A nanobody against a DUF3846 domain-containing protein

The site on this DUF3846 domain-containing protein from Streptomycetaceae mixes acidic side chains with aliphatic and aromatic ones across strands, loops and helices. A binder has to cover the greasy groups while replacing the hydrogen bonds that nearby polar groups would otherwise make with water.

Target sequence: MTITPSALLITPEADVVPVDLPVGSGDRLTVMYAVIRCRSVDVVALTDRLDMWLDDEGLYTQPVNLVATALARRFGRTYQAYHGPVLLTGGADEEGETVPLSKDKVLALLASLMDL

Starting nanobody: QVQLQESGGGLVQAGGSLRLSCAASGRSLSNYKVGWFRQAPGKEREFVAAILVRIGTTKYVDSVKGRFTISRDNSKNTVYLEMNSLKPEDTAVYYCGATISGRLSRFSVGDVDYWGQGTQVTVSS

A model of the two together, with the target as the first chain:
């Protein structure tokens, strides 16, 4: 089995960290909670193929994530700031399961982040 | 575009139960938070419950905790509100609303991108 990065974590310190999400939905959530460091996640769809996961209560408890906020503005999300660690994934498949980022999508996201 | 249609409202005795449905067409609700809101005569529309459809995370206003349950059925592209132990003060028009970018923990009327038409719930004593 070939393992490739399936997600990108953007920290409030502006680090960009590849994350491998497991196949099972429960195990994926456990990893999301761990890397976002939260007890409840929320998701903001940037496109139908790109999701941004974050701490559900982070706007009350976490610092602004300037890199994630700037990235979201490029996708038209211009009226709010995003807080805490943010995990980028693909969108939902027909069953509602998170799709991993493709290699091309990872490269495009890295280029967009460099251009901020 | 998503279109939302509520159903399941009606007249019920206090202590009774109802199940509201919010059926969506146009797009899958998987990328949305969906909430139930209610508006009693002469009052502002208020938050009742919300669900992050993708993973099932829920939030409730304190006054309905333990009595109401929000849920989803992704195969039917539908969100439900099961209302138990109904009280006369639950009487209102109930609306479902969906948001792309509103936040689950602070889901308010102003965050809703798409509204349903509403369904009347009347609880008699």
């Amino acid at each position: 089995m070939t393992i490739t990065p399936s997600a990108l974590l953007i920290t409030p310190e502006a680090d960009v960290v590849p994350v491998d999400l497991p196949v099972g939905s429960g195990d994926r959530l456990t990893v999301m909670y761990a890397v976002i460091r939260c007890r409840s996640v929320d998701v903001v769809a940037l496109t139908d193929r790109l999701d941004m996961w974050l701490d559900d209560e982070g706007l009350y408890t976490q610092p602004v994530n300037l890199v994630a906020t700037a990235l979201a503005r490029r996708f038209g999300r211009t009226y709010q700031a995003y807080h805490g660690p943010v995990l980028l994934t693909g969108g939902a498949d027909e069953e509602g399961e998170t799709v991993p980022l493709s290699k091309d999508k990872v490269l495009a996201l890295l280029a967009s982040l460099m251009d901020l | 575009q998503v279109q939302l249609q509520e159903s399941g409202g009606g007249l019920v005795q206090a202590g009774g139960s109802l199940r509201l449905s919010c059926a969506a067409s146009g797009r899958s609700l998987s990328n949305y938070k969906v909430g139930w809101f209610r508006q009693a005569p002469g009052k502002e529309r208020e938050f009742v419950a919300a669900i992050l459809v993708r993973i099932g995370t829920t939030k409730y206003v304190d006054s309905v905790k333990g009595r109401f349950t929000i849920s989803r059925d992704n195969s039917k592209n539908t969100v439900y509100l099961e209302m138990n132990s109904l009280k006369p003060e639950d009487t209102a028009v109930y609306y479902c609303g969906a948001t792309i970018s509103g936040r689950l923990s602070r889901f308010s009327v102003g965050d809703v991108d798409y509204w349903g038409q509403g369904t009347q719930v009347t609880v008699s004593s």

All structures and binding outcomes here are computed predictions, not measurements. Residues are numbered sequentially along each chain, not by an antibody scheme, and belong to the binder unless marked as the target's. Each step is compared with the parent sequence, the best design so far.

Step 1 combines T57I in CDR2 with R106L in CDR3. T57 only grazes target S40 and V41, while R106 rests against target L59. The pair greatly weakens predicted binding and is dropped. The variant has no reliable placement on the target, and this step cannot separate the two substitutions.

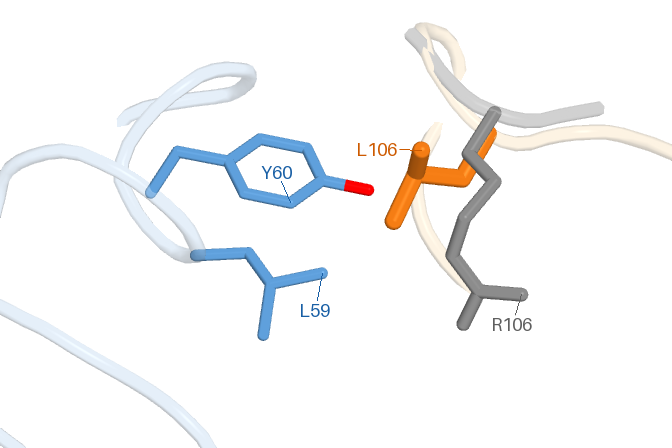
R106L beside target L59 and Y60, with the old side chain gray, the new one orange and target residues blue. Each close-up shows one of several predicted models, with close polar atoms joined by dashes; the text follows the consensus of the predictions, so the two can differ.

Step 2 makes T57L alone, at the same light contact with target S40 and V41. With it applied, modelled binding is sharply reduced, and the parent sequence stays. No convincing complex forms, which suggests that this edge of the interface poorly tolerates a larger, purely hydrophobic side chain.

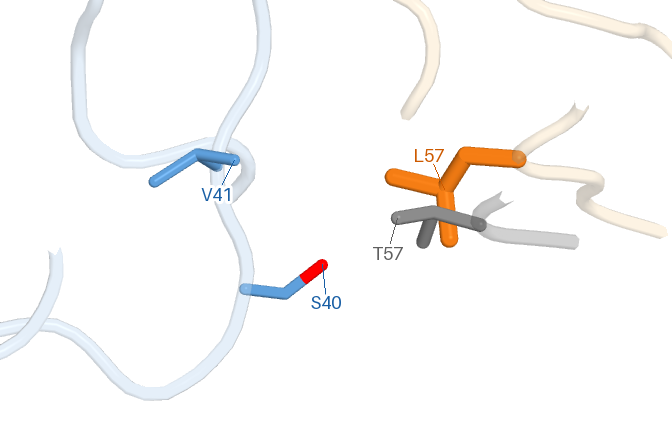
T57L beside target S40 and V41.

Step 3 pairs L104F with S108G, both in CDR3. L104 lies against target D56 and hydrogen-bonds through its backbone to target D42, while S108 has no lasting contact. The mutant's predicted binding is enhanced, and it becomes the parent sequence. The binder shifts, setting F104 against target D42, V44, L54 and Y82. S101 and G102 gain hydrogen bonds to the backbone of target V43, and G102 also bonds to target D42. K33 loses its bond to target V43, and R54 lets go of target G96 and T98. The aromatic ring plausibly suits this largely hydrophobic patch, but G108, though still out of contact, could help by loosening the loop.

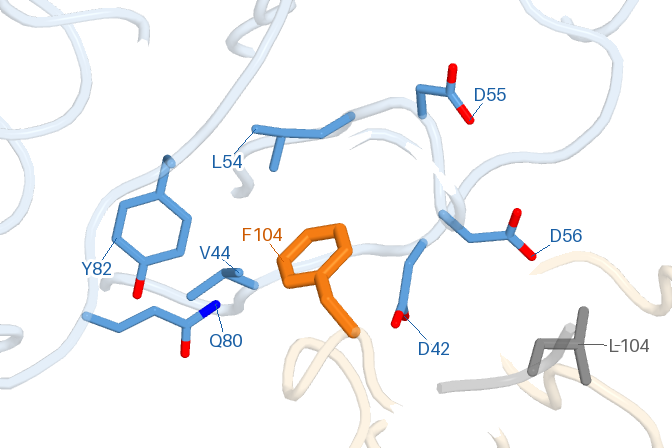
L104F with target D42, V44, L54 and Y82 among the residues drawn, the old binder laid onto the new pose.

Step 4 combines T57I with R103A in CDR3. T57 now brushes target L29 and Y33, and R103 brushes target D42 and Q80. With both substitutions, the modelled association seems to deteriorate severely, and neither is kept. There is no dependable pose to inspect, and such faint original contacts do not explain the loss.

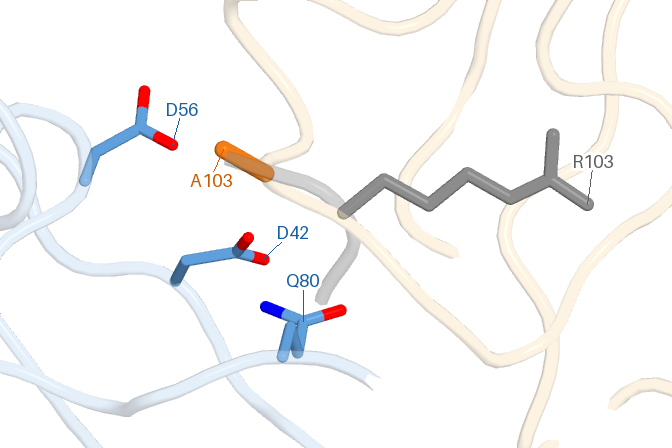
R103A near target D42, D56 and Q80.

Step 5 makes G102P in CDR3, where the glycine backbone hydrogen-bonds to target D42 and to the backbone of target V43. Taken on its own, G102P appears to strongly disfavor predicted binding and is discarded. The binder finds no reliable position. Proline lacks an amide hydrogen and restricts the backbone, so it probably cannot pair with the target strand as glycine does.

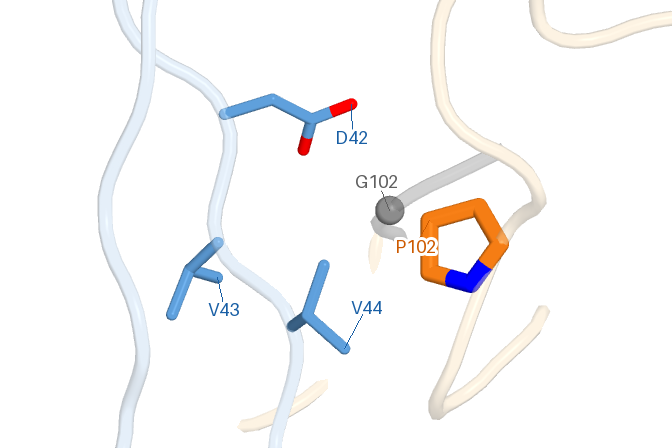
G102P beside target D42, V43 and V44.

Step 6 tries G102I at the same glycine facing target D42 and V43. The substitution weakens computed binding, so glycine stays. In a shifted pose, I102 only skims target D42, and the glycine's hydrogen bonds are gone. S101 loses its bond to target V43 and K59 its salt bridge to target D56, although K33 and R54 gain contacts. A side chain here seems to disturb the loop's close approach to the strand.

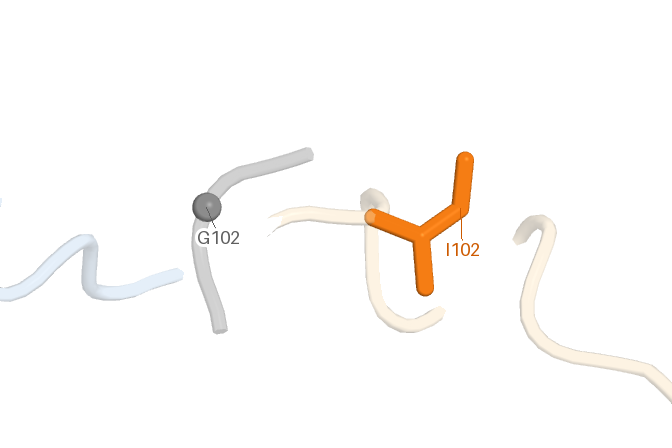
G102I with the old binder laid onto the new pose and no target residue near enough to draw.

Step 7 makes I55V in CDR2, where isoleucine sits against target W53. With I55V applied, binding is predicted to be enhanced, and the substitution is carried forward. Valine keeps the tryptophan contact, while S101 settles against target V43, the G102 backbone bonds to target Q80, and F104 reaches target L59. Trimming a carbon may let CDR3 seat better without giving up the hydrophobic contact.

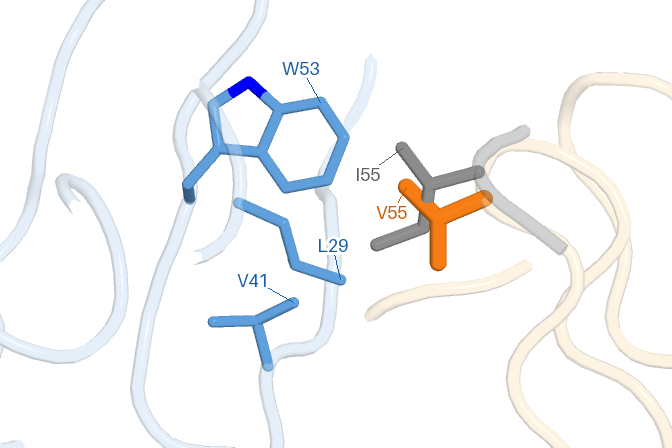
I55V among target L29, V41 and W53.

Step 8 makes K33Y in CDR1, replacing a lysine that forms salt bridges with target D42 and D56. This mutant shows enhanced computed binding and becomes the parent sequence. The tyrosine both lies against target D42 and hydrogen-bonds to it. R54 gains hydrogen bonds to target G96 and T98, and R106 to the backbone of target D56. Meanwhile K59 loses its salt bridges to target D56 and E57, and R106 leaves target Y60. Close fit may matter more here than charge pairing.

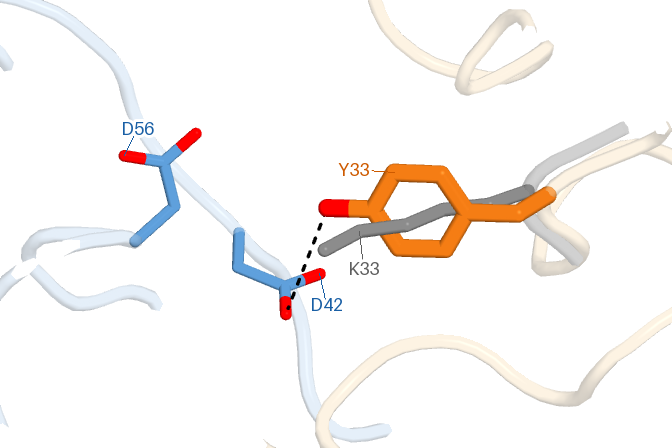
K33Y beside target D42 and D56.

Step 9 makes R103T, replacing an arginine that now leans on target Y79. With R103T, the predicted association deteriorates markedly, and arginine is retained. Threonine only grazes target D42, and the pose moves. V55, F104 and S105 pick up contacts, but S101 loses its hold on target V43 and G102 its bond to target D42. The long arginine side chain may help keep CDR3 aligned with the strand.

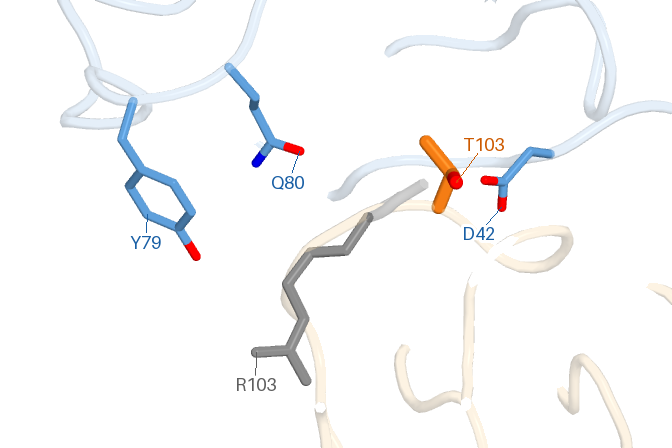
R103T near target D42, Y79 and Q80.

Step 10 combines L52N in CDR2 with R103I. L52 lightly touches target V41 and D42, and R103 rests on target Y79. Taken together, they appear to strongly disfavor modelled binding and are dropped. No trustworthy pose emerges. Isoleucine lacks arginine's reach and charge, and asparagine makes a hydrophobic position polar, so either could be responsible.

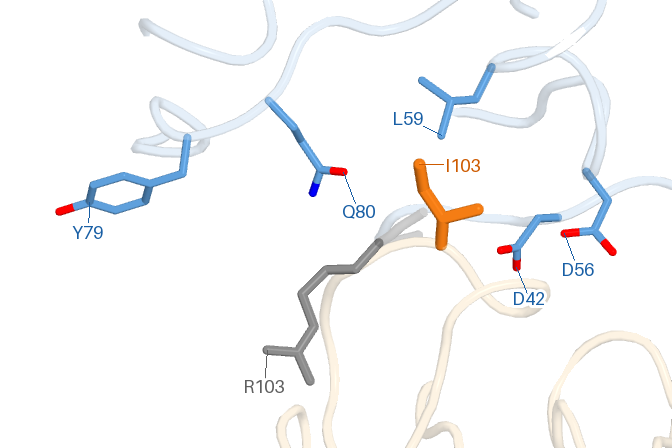
R103I with target D42, D56, L59, Y79 and Q80.

Step 11 makes G102A, at a glycine whose backbone now bonds to target D42, V43 and Q80. The substitution greatly weakens predicted binding and is not kept. The complex cannot be placed reliably. Since alanine, isoleucine and proline all lose ground, and not in order of size, the loop probably needs a backbone shape that glycine adopts most easily.

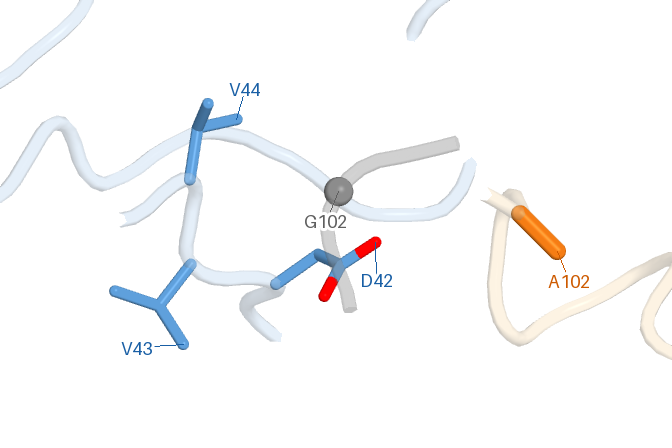
G102A beside target D42, V43 and V44, the variant laid onto the earlier design's pose.

Step 12 pairs R54V in CDR2 with R106N. R54 forms a salt bridge with target D51, lies along target V43, W53 and A92, and hydrogen-bonds to target G96 and T98. R106 pairs with target D42 and bonds to the backbone of target D56. With both applied, expected binding is drastically reduced, and the parent sequence stands. No credible pose remains. Neither replacement can form a salt bridge, a likely cause, though their separate costs are unknown.

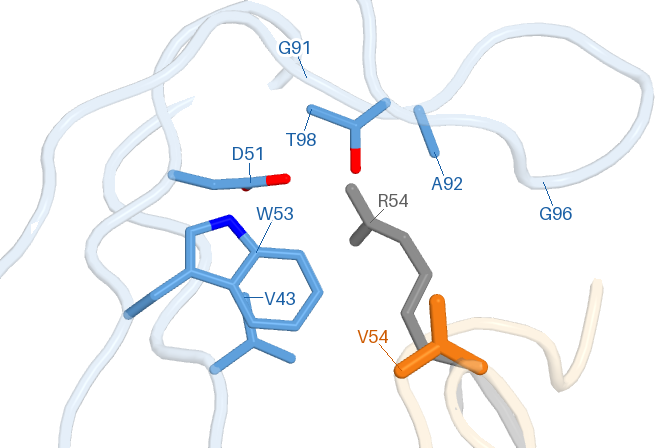
R54V with target V43, D51, W53, A92, G96 and T98 among the residues drawn, the variant laid onto the earlier design's pose.

Step 13 makes L52V, at the leucine that skims target V41 and D42. The mutant's predicted binding is greatly diminished, so leucine stays. The variant has no settled position on the target. The slight original contacts do not account for this; leucine may instead support the shape of the binder's own loops.

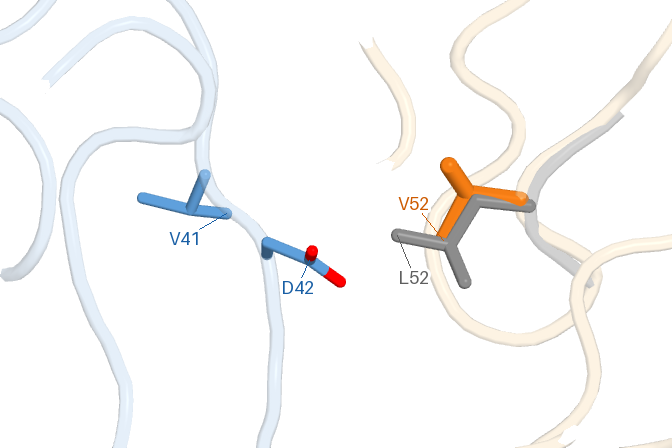
L52V beside target V41 and D42, the variant laid onto the earlier design's pose.

Step 14 combines S101D and F104P in CDR3. S101 touches target V43 and bonds to its backbone. F104 now lies against target L59, Q80 and H83, with a backbone hydrogen bond to that glutamine. With these substitutions, the computed association seems to deteriorate badly, and both are discarded. No reliable complex is found. Aspartate may be repelled by target D42, while proline removes both the aromatic ring and a backbone donor.

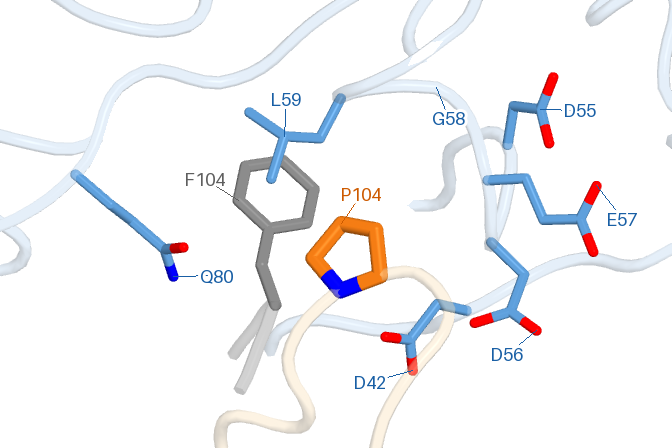
F104P with target D42, D56, L59 and Q80 among the residues drawn.

Step 15 makes T57N, where threonine now just reaches target S40. Taken on its own, T57N appears about neutral for predicted binding, and the parent sequence is unchanged. Asparagine hydrogen-bonds to target S40 and the backbone of target V41, which V55 also now touches. These bonds may merely replace bonds to water, but the contrast with leucine suggests that this position prefers a polar residue.

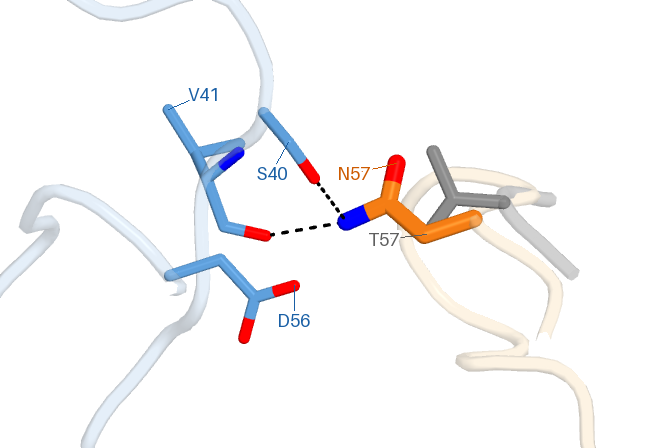
T57N near target S40, V41 and D56.

Step 16 combines Y33N with V55A. The binder's Y33 lies against and bonds to target D42, and V55 contacts target L29 and W53. The pair severely weakens modelled binding and is dropped. No dependable pose results. Both side chains shrink, so lost packing is a plausible cause, though it cannot be assigned to either alone.

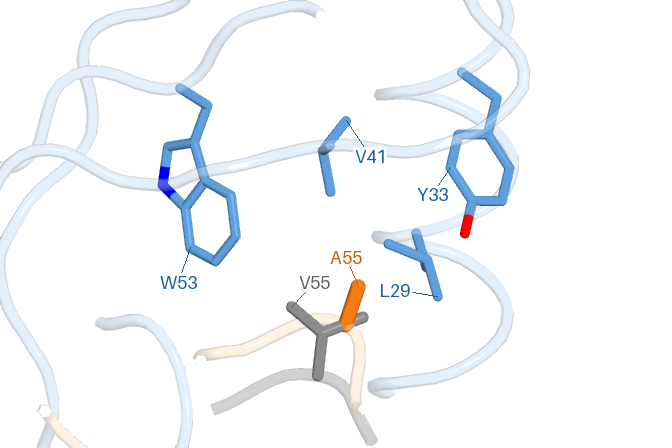
V55A among target L29, Y33, V41 and W53, the variant laid onto the earlier design's pose.

The best design comes from step 8 and carries K33Y, I55V, L104F and S108G. It is predicted to bind far better than the start, with a confidently modelled interface.

Final nanobody: QVQLQESGGGLVQAGGSLRLSCAASGRSLSNYYVGWFRQAPGKEREFVAAILVRVGTTKYVDSVKGRFTISRDNSKNTVYLEMNSLKPEDTAVYYCGATISGRFSRFGVGDVDYWGQGTQVTVSS

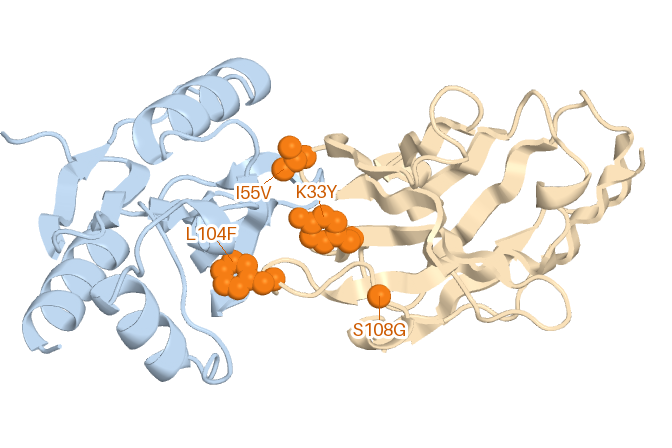
The whole final complex, with the target pale blue, the binder pale orange and side chains that differ from the start as orange spheres.

The predictions favor a CDR3 that lies close along the target strand at D42 and V43, with a small polar S101 and glycine at 102. Beside these, they favor R103 against target Y79, an aromatic F104 against target L59, Q80 and H83, and R106 paired with target D42. In the other loops, they favor tyrosine at 33 on that same aspartate, arginine at 54 reaching target D51, and a compact hydrophobic valine at 55 on target W53. Position 52 is best left as leucine and position 57 polar, despite their slight contacts. The clearest things to avoid are a side chain at 102, a shorter residue at 52 or 103, and hydrophobic bulk at 57. The case for R54, S101 and R106 is less direct, resting on modelled contacts and paired substitutions.